# Mutational analysis of a nanobody designed against a bacterial immunity protein

The target was a bacterial immunity protein with the sequence: MSTIKDIILNESVADVLTALIPGSSYPRIDRMYVDYKFEVIKSGELQRTFEKLFADGVFATDNNGHPIKGPKWVAPGFVTSKKYGPAS

The starting nanobody, numbered sequentially rather than by an antibody scheme, was: EVQLVESGGGLVQPGGSLRLSCAASGFTLRLSYMSWVRQAPGKGLEWIGRIIMGYGIDYNPSLKSLVTISRDNSKNTLYLQMNSLRAEDTATYYCARALSSLIDLFDIWGQGTTVTVSS

All structures and effects on binding described here were computed, not measured.

## 1. Y33M

The first mutation replaced Tyr33 in the binder's CDR1, which lay against target Tyr26 and Asp30 and hydrogen-bonded to the latter. Methionine was predicted to boost binding greatly, and this candidate became the template for further mutation.

Met33 retained only the Tyr26 contact, but binder Tyr55 now also met Tyr26 and hydrogen-bonded to its backbone. The slimmer, flexible side chain may have let CDR2 settle closer.

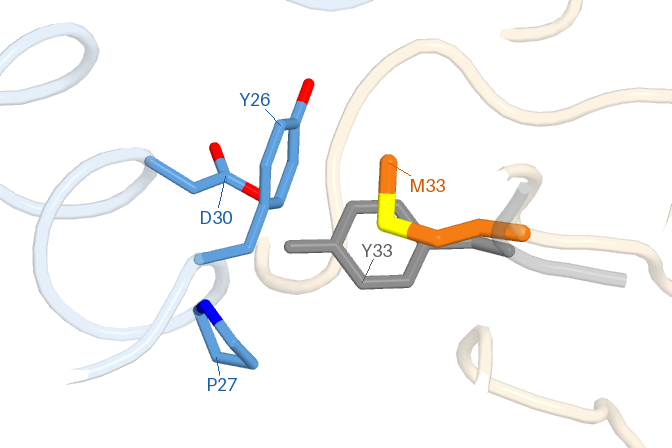
Y33M beside target Tyr26, Pro27 and Asp30, with the old side chain gray, the new one orange and target residues blue. Throughout, dashed lines are the polar contacts of just the one model drawn; the discussion ignores those that don't recur across predictions.

## 2. L105A

Binder Leu105, in CDR3, rested against target Lys42 and was shortened to alanine. The modelled interaction became much weaker, and leucine was kept.

Ala105 had no stable partner, and binder Leu31 lost contact with target Phe50. A larger side chain was probably needed to reach the hydrocarbon portion of the lysine.

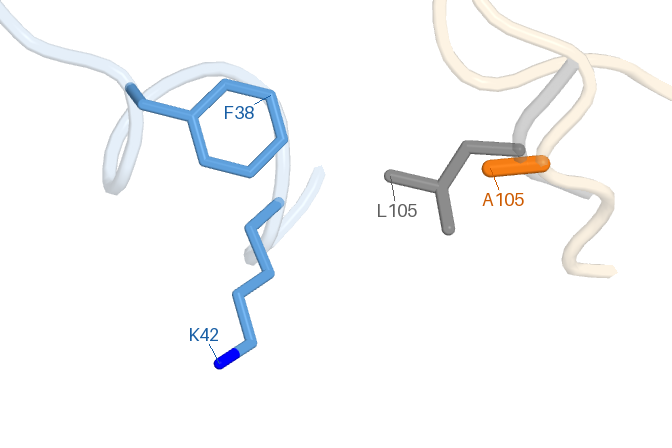
L105A with target Phe38 and Lys42.

## 3. G56P

Proline was introduced at Gly56, a CDR2 residue with no persistent target contact. This candidate was a far poorer predicted binder and was discarded.

It could not be placed reliably on the target, so contacts offered no explanation. Proline may have forbidden a loop conformation open to glycine.

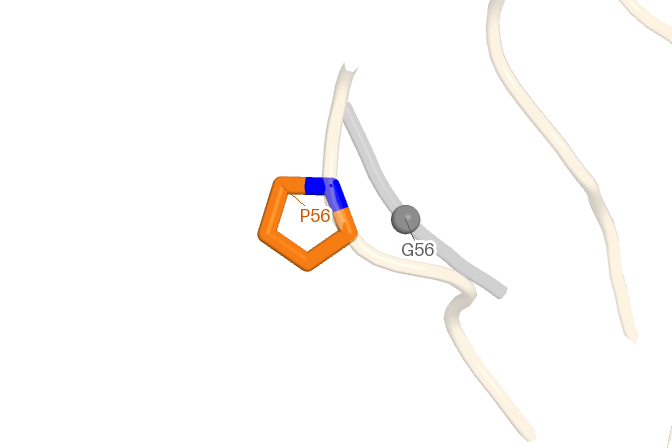
G56P, with no target residue near enough to be drawn.

## 4. S101A+L102G

Two CDR3 residues changed together: Ser101, which hydrogen-bonded to target Asp30 through both backbone and side chain, and Leu102, which leaned on target Arg31. The pair was predicted to diminish binding and was not retained.

Ala101 kept the backbone bond and touched target Pro27 and Asp30, while Gly102 only grazed Asp30. Binder Leu31 and Ile103 also parted from target Phe50 and Phe38, respectively. The missing hydroxyl, the lost leucine or a looser loop could each have contributed.

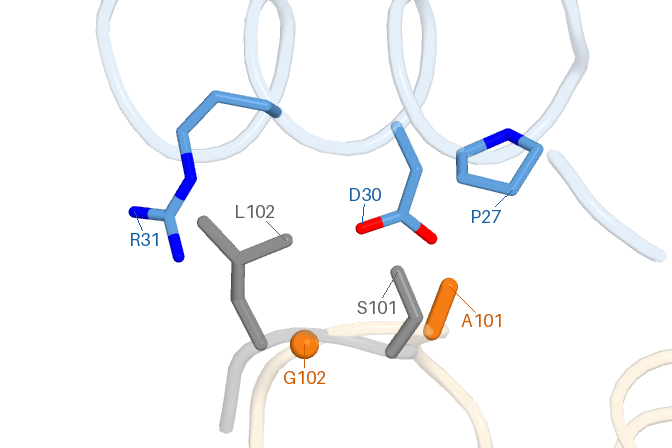
S101A+L102G with target Pro27, Asp30 and Arg31.

## 5. L31M

Leu31 of CDR1 nestled against target Phe50, Glu51 and Phe54, its backbone bonded to Gln47. Methionine here was predicted to be strongly deleterious, leaving the template unchanged.

Met31 held only Gln47 and Phe54, and binder Thr28 lost its backbone bond to Glu51. Leucine's branched end apparently filled this aromatic patch better than an unbranched chain.

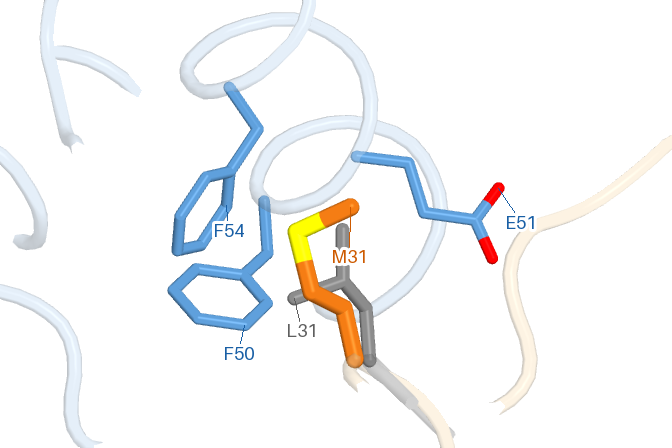
L31M with target Phe50, Glu51 and Phe54.

## 6. R30F

Phenylalanine replaced CDR1 Arg30, which lay along target Thr61 and hydrogen-bonded to it. The candidate was expected to be a weaker binder and was set aside.

Phe30 still touched Thr61 but could not supply the bond. Binder Thr28 lost its backbone bond to target Glu51, and binder Leu31 and Ile103 left Phe50 and Val34, respectively. Arginine's polar contact may therefore have helped to position the wider interface.

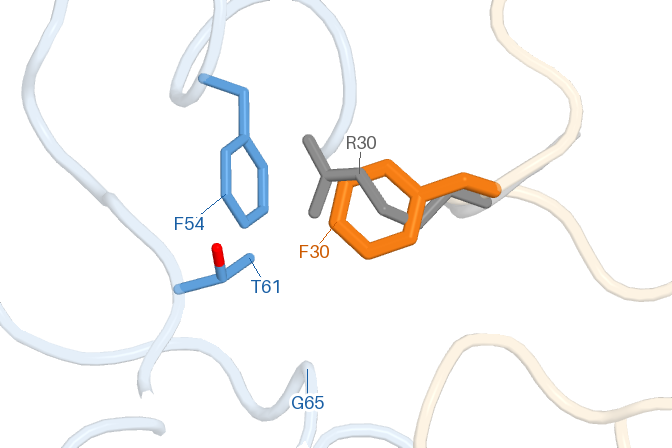
R30F with target Phe54, Thr61 and Gly65.

## 7. R30N+S100Y

Binder Arg30, the partner of target Thr61, became asparagine, while CDR3 Ser100, hydrogen-bonded to target Asp30, became tyrosine. Together they were predicted to diminish binding sharply, and neither was adopted.

No dependable model of the complex emerged. Asparagine may have been too short to reach Thr61, or tyrosine too bulky beside Asp30, but the effects could not be separated.

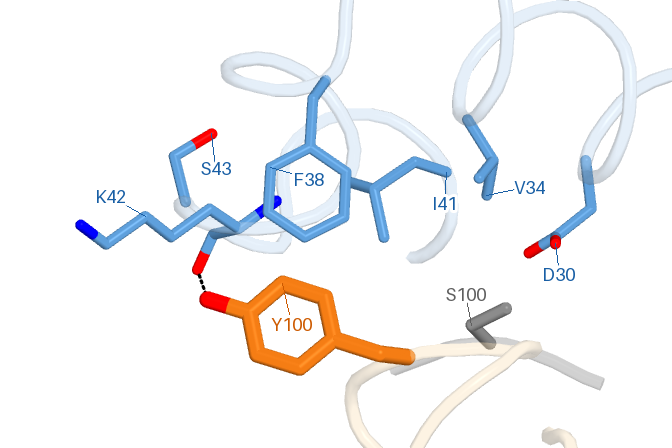
S100Y with nearby target residues, including Asp30, Val34 and Phe38.

## 8. T28H+Y55H

Histidine replaced both CDR1 Thr28, which bonded to target Glu51 through backbone and side chain, and CDR2 Tyr55. The tyrosine spanned target Ser25, Tyr26, Pro27, His66 and Pro67 and bonded to the Tyr26 backbone. The result was a much poorer predicted binder, so the template stood.

Its bound orientation was uncertain. A smaller, more polar ring might cover the prolines less well, although the loss of threonine could equally have mattered.

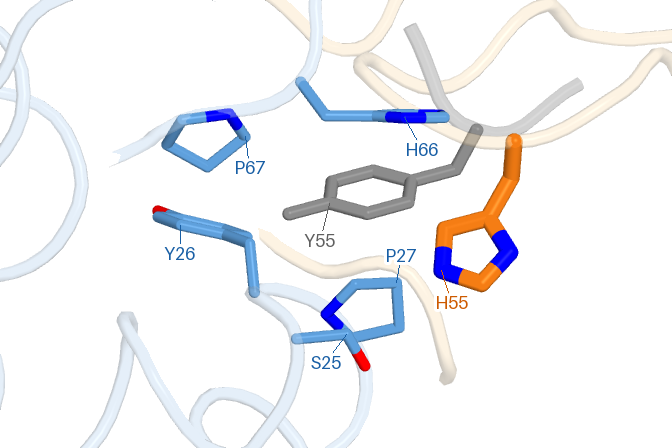
Y55H with target Ser25, Tyr26, Pro27, His66 and Pro67.

## 9. S101L+L102G

This candidate put leucine at binder Ser101, a hydrogen-bond partner of target Asp30, and glycine at Leu102, which adjoined target Arg31. The combination was predicted to be highly deleterious and was dropped.

The complex could not be modelled with confidence. Because the same glycine had cost less alongside Ala101, position 101 seemed to tolerate a bulky hydrophobic group poorly.

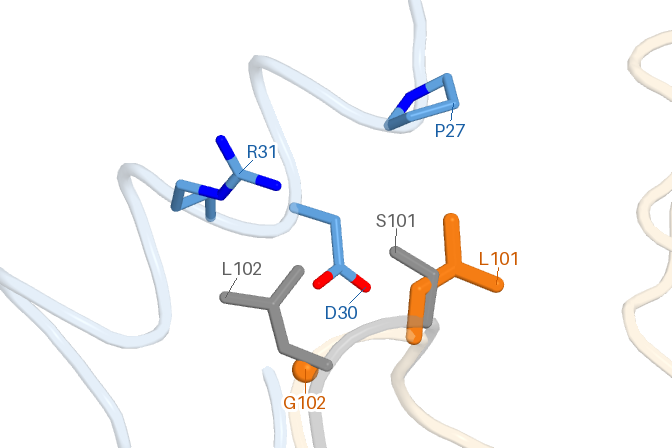
S101L+L102G with target Pro27, Asp30 and Arg31.

## 10. I52T

Ile52 of CDR2, which only brushed target Pro27, was exchanged for threonine. The modelled interaction weakened markedly, and the mutation was rejected.

No trustworthy arrangement was obtained to explain the loss. Possibly hydrophobic bulk here supported the loop in a way that a smaller, polar residue could not.

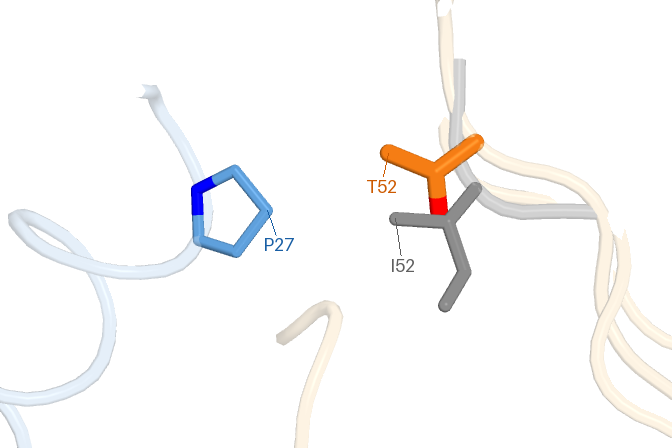
I52T with target Pro27.

## 11. M33Y+I52F

Binder Met33, in contact with target Tyr26, reverted to tyrosine, and Ile52, at the edge of target Pro27, became phenylalanine. The pair was predicted to be beneficial and formed the new template.

Tyr33 recovered its Asp30 bond, and Phe52 reached target Tyr26, Pro27 and Phe50. Binder Met53 gained target Phe54, Gly65 and Pro67, although it and Tyr55 no longer rested on Tyr26, and Leu31 lost its bond to target Gln47.

This candidate differed from the starting nanobody only by I52F, so its advantage over that sequence belonged to phenylalanine, whose ring probably filled a hydrophobic space that isoleucine could not. Met33 was never tested alongside Phe52.

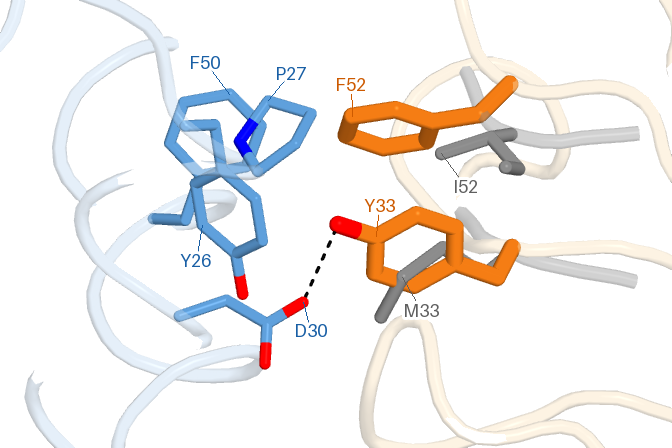
M33Y+I52F with target Tyr26, Pro27, Asp30 and Phe50.

## 12. Y33R

The binder's restored Tyr33, touching target Tyr26 and bonded to Asp30, was changed to arginine. A much weaker binder was expected, and tyrosine stayed.

Arg33 kept the Tyr26 contact and formed a salt bridge with Asp30, while binder Leu31 regained its Gln47 bond. However, binder Thr28 lost its side-chain bond to target Glu51, Phe52 left Pro27, and Tyr55 left Ser25. The charge pair apparently did not repay these disturbances or the cost of removing water from arginine.

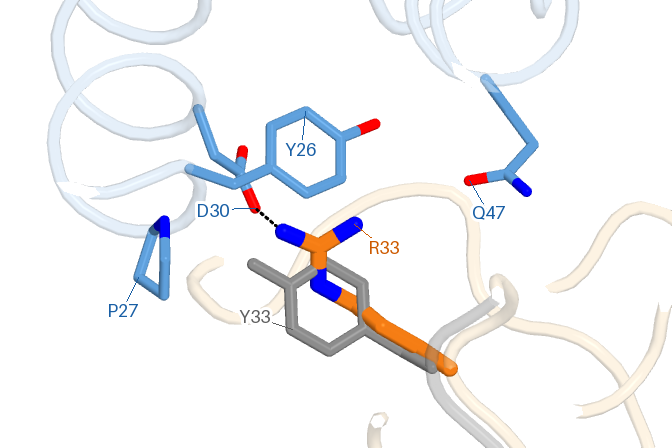
Y33R with target Tyr26, Pro27, Asp30 and Gln47.

## 13. L102H

In the current template, CDR3 Leu102 lay against target Arg31 and Val34. Histidine was predicted to boost binding and was carried forward.

His102 hydrogen-bonded to the backbone of target Pro27 and contacted Asp30 and Arg31. Its ring likely suited this polar stretch of helix by preserving surface contact while adding a bond that leucine's side chain cannot make.

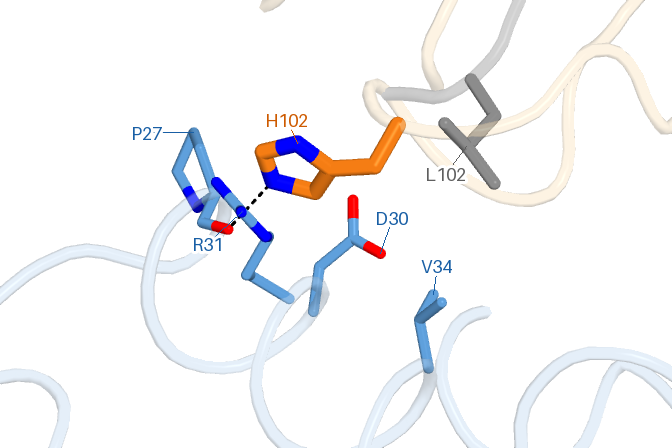
L102H with target Pro27, Asp30, Arg31 and Val34.

## 14. Y33K

Lysine was next placed at binder Tyr33, which still engaged target Tyr26 and Asp30. The modelled interaction grew weaker, and the template was retained.

Lys33 hydrogen-bonded to target Tyr26 and Gln47 instead of pairing with Asp30. Binder Tyr55 and His102 gained contacts, but Thr28 lost its bonds to target Glu51 and Leu31 left Phe50. As with arginine, a positive charge here seemed to win local interactions at the expense of others in CDR1.

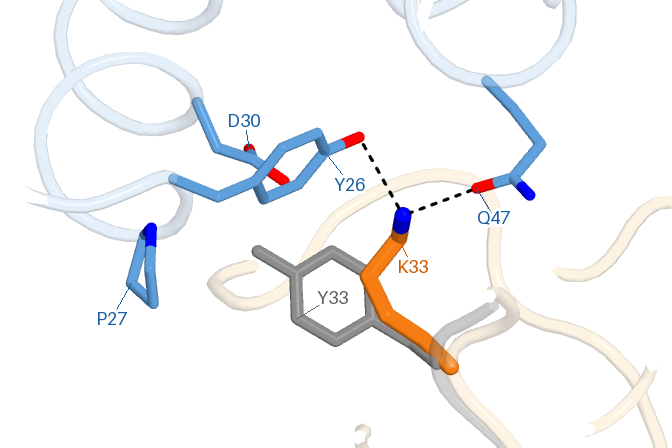
Y33K with target Tyr26, Pro27, Asp30 and Gln47.

## 15. T28V+R97Y

Valine replaced binder Thr28, the hydrogen-bond partner of target Glu51, and tyrosine replaced CDR3 Arg97, which scarcely reached target Gln47. This far poorer predicted binder was not pursued.

Val28 touched Glu51 and kept the backbone bond but lacked the hydroxyl. Tyr97 settled against Gln47, while binder Ser32 lost its bond to that residue and Leu99 left target Gly44. Either the missing hydroxyl or crowding around Gln47 could have been responsible.

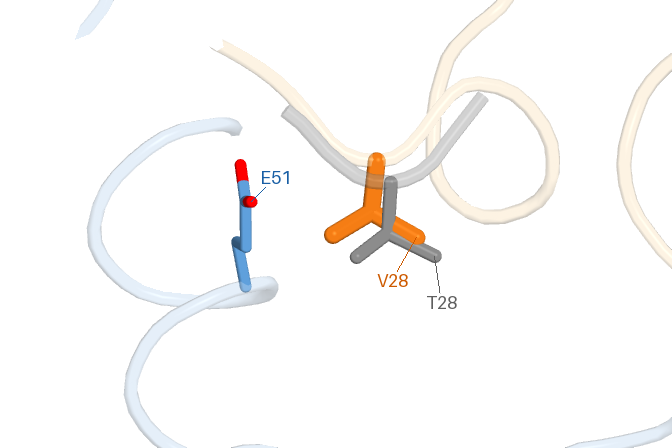
T28V with target Glu51.

## 16. L105Y

Binder Leu105, lying against target Lys42, was enlarged to tyrosine. The mutation was predicted to be roughly neutral, and the template kept leucine.

Tyr105 made the same contact. Taken with the alanine result, this suggested that the position needed enough bulk to reach the lysine rather than one particular shape.

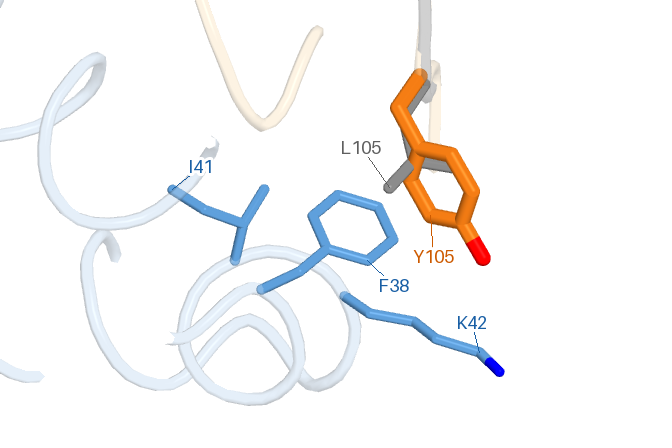
L105Y with target Phe38, Ile41 and Lys42.

## 17. L31I+M53H

Binder Leu31, against target Phe50, Glu51 and Phe54, became isoleucine. Binder Met53, which shared both phenylalanines and also touched Gly65 and Pro67, became histidine. The pair was predicted to diminish binding substantially and was discarded.

Ile31 kept leucine's partners. His53 exchanged Pro67 for target Thr61 and His66 and bonded to the Gly65 backbone. Binder Ser32 lost its Gln47 bond, and Leu99 shifted from target Gly44 to Lys42. These contacts did not clearly explain so large a loss, though burying a polar ring beside the phenylalanines may have been costly.

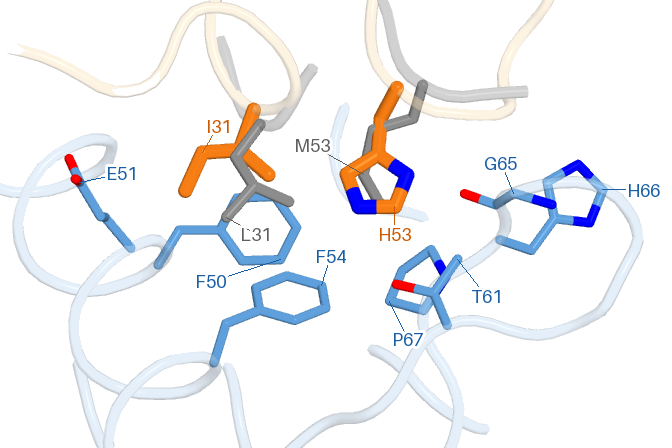
L31I+M53H with target residues including Phe50, Phe54 and Gly65.

## 18. L31I

Isoleucine alone was then substituted for binder Leu31 at target Phe50, Glu51 and Phe54. The candidate was expected to be a weaker binder, so leucine remained.

Ile31 gained a backbone bond to target Gln47 but lost Phe50, as methionine had, again implying a preference for leucine's shape. The penalty was smaller than for the double mutant, suggesting that M53H had added a cost of its own.

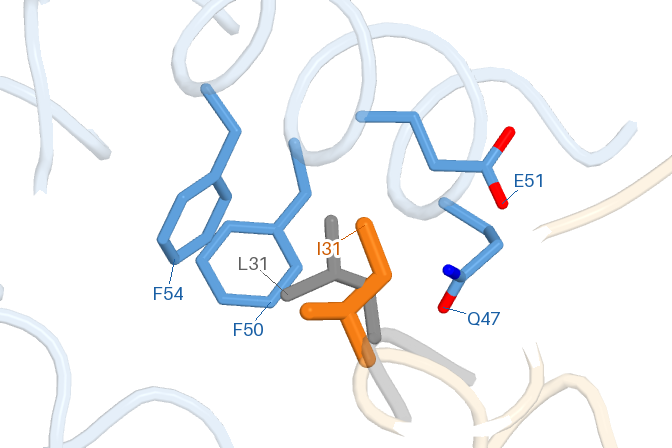
L31I with target Gln47, Phe50, Glu51 and Phe54.

## The final design and the target's preferences

The best design carried I52F+L102H and was a far better predicted binder than the starting nanobody: EVQLVESGGGLVQPGGSLRLSCAASGFTLRLSYMSWVRQAPGKGLEWIGRIFMGYGIDYNPSLKSLVTISRDNSKNTLYLQMNSLRAEDTATYYCARALSSHIDLFDIWGQGTTVTVSS

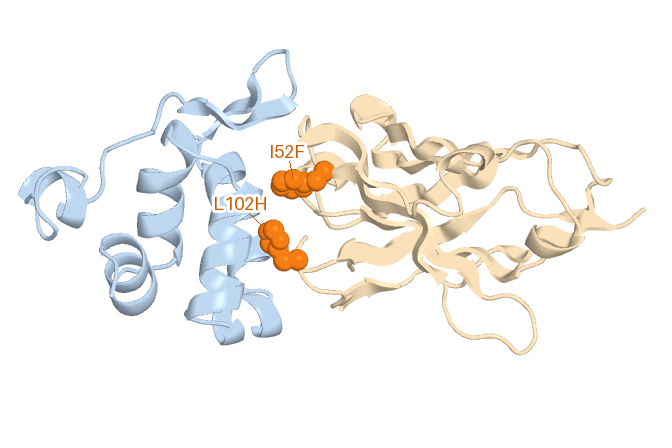
The final complex, with the target pale blue, the binder pale orange and side chains that differ from the start as orange spheres.

The predictions favored a hydrophobic center in which binder Leu31, Phe52 and Met53 covered target Tyr26, Pro27, Phe50 and Phe54, with binder Tyr55 extending across to His66 and Pro67. Around target Asp30 they favored hydrogen-bonding side chains: small serines at binder positions 100 and 101, and histidine at 102 to reach the Pro27 backbone. Binder Tyr33 also bonded to Asp30, although methionine had been much preferred while position 52 was isoleucine. At the margins, the best model retained polar Thr28 and Arg30 for target Glu51 and Thr61, and either leucine or tyrosine at 105 served against target Lys42.

The predictions disfavored a positive charge at binder position 33, methionine or isoleucine at 31, phenylalanine at 30, threonine at 52, proline at 56 and alanine at 105. Less directly, paired mutations argued against bulk at 101, glycine at 102 and histidine at 53. A new hydrogen bond or salt bridge was not enough to improve predicted binding by itself, and had to be weighed against the contacts lost elsewhere.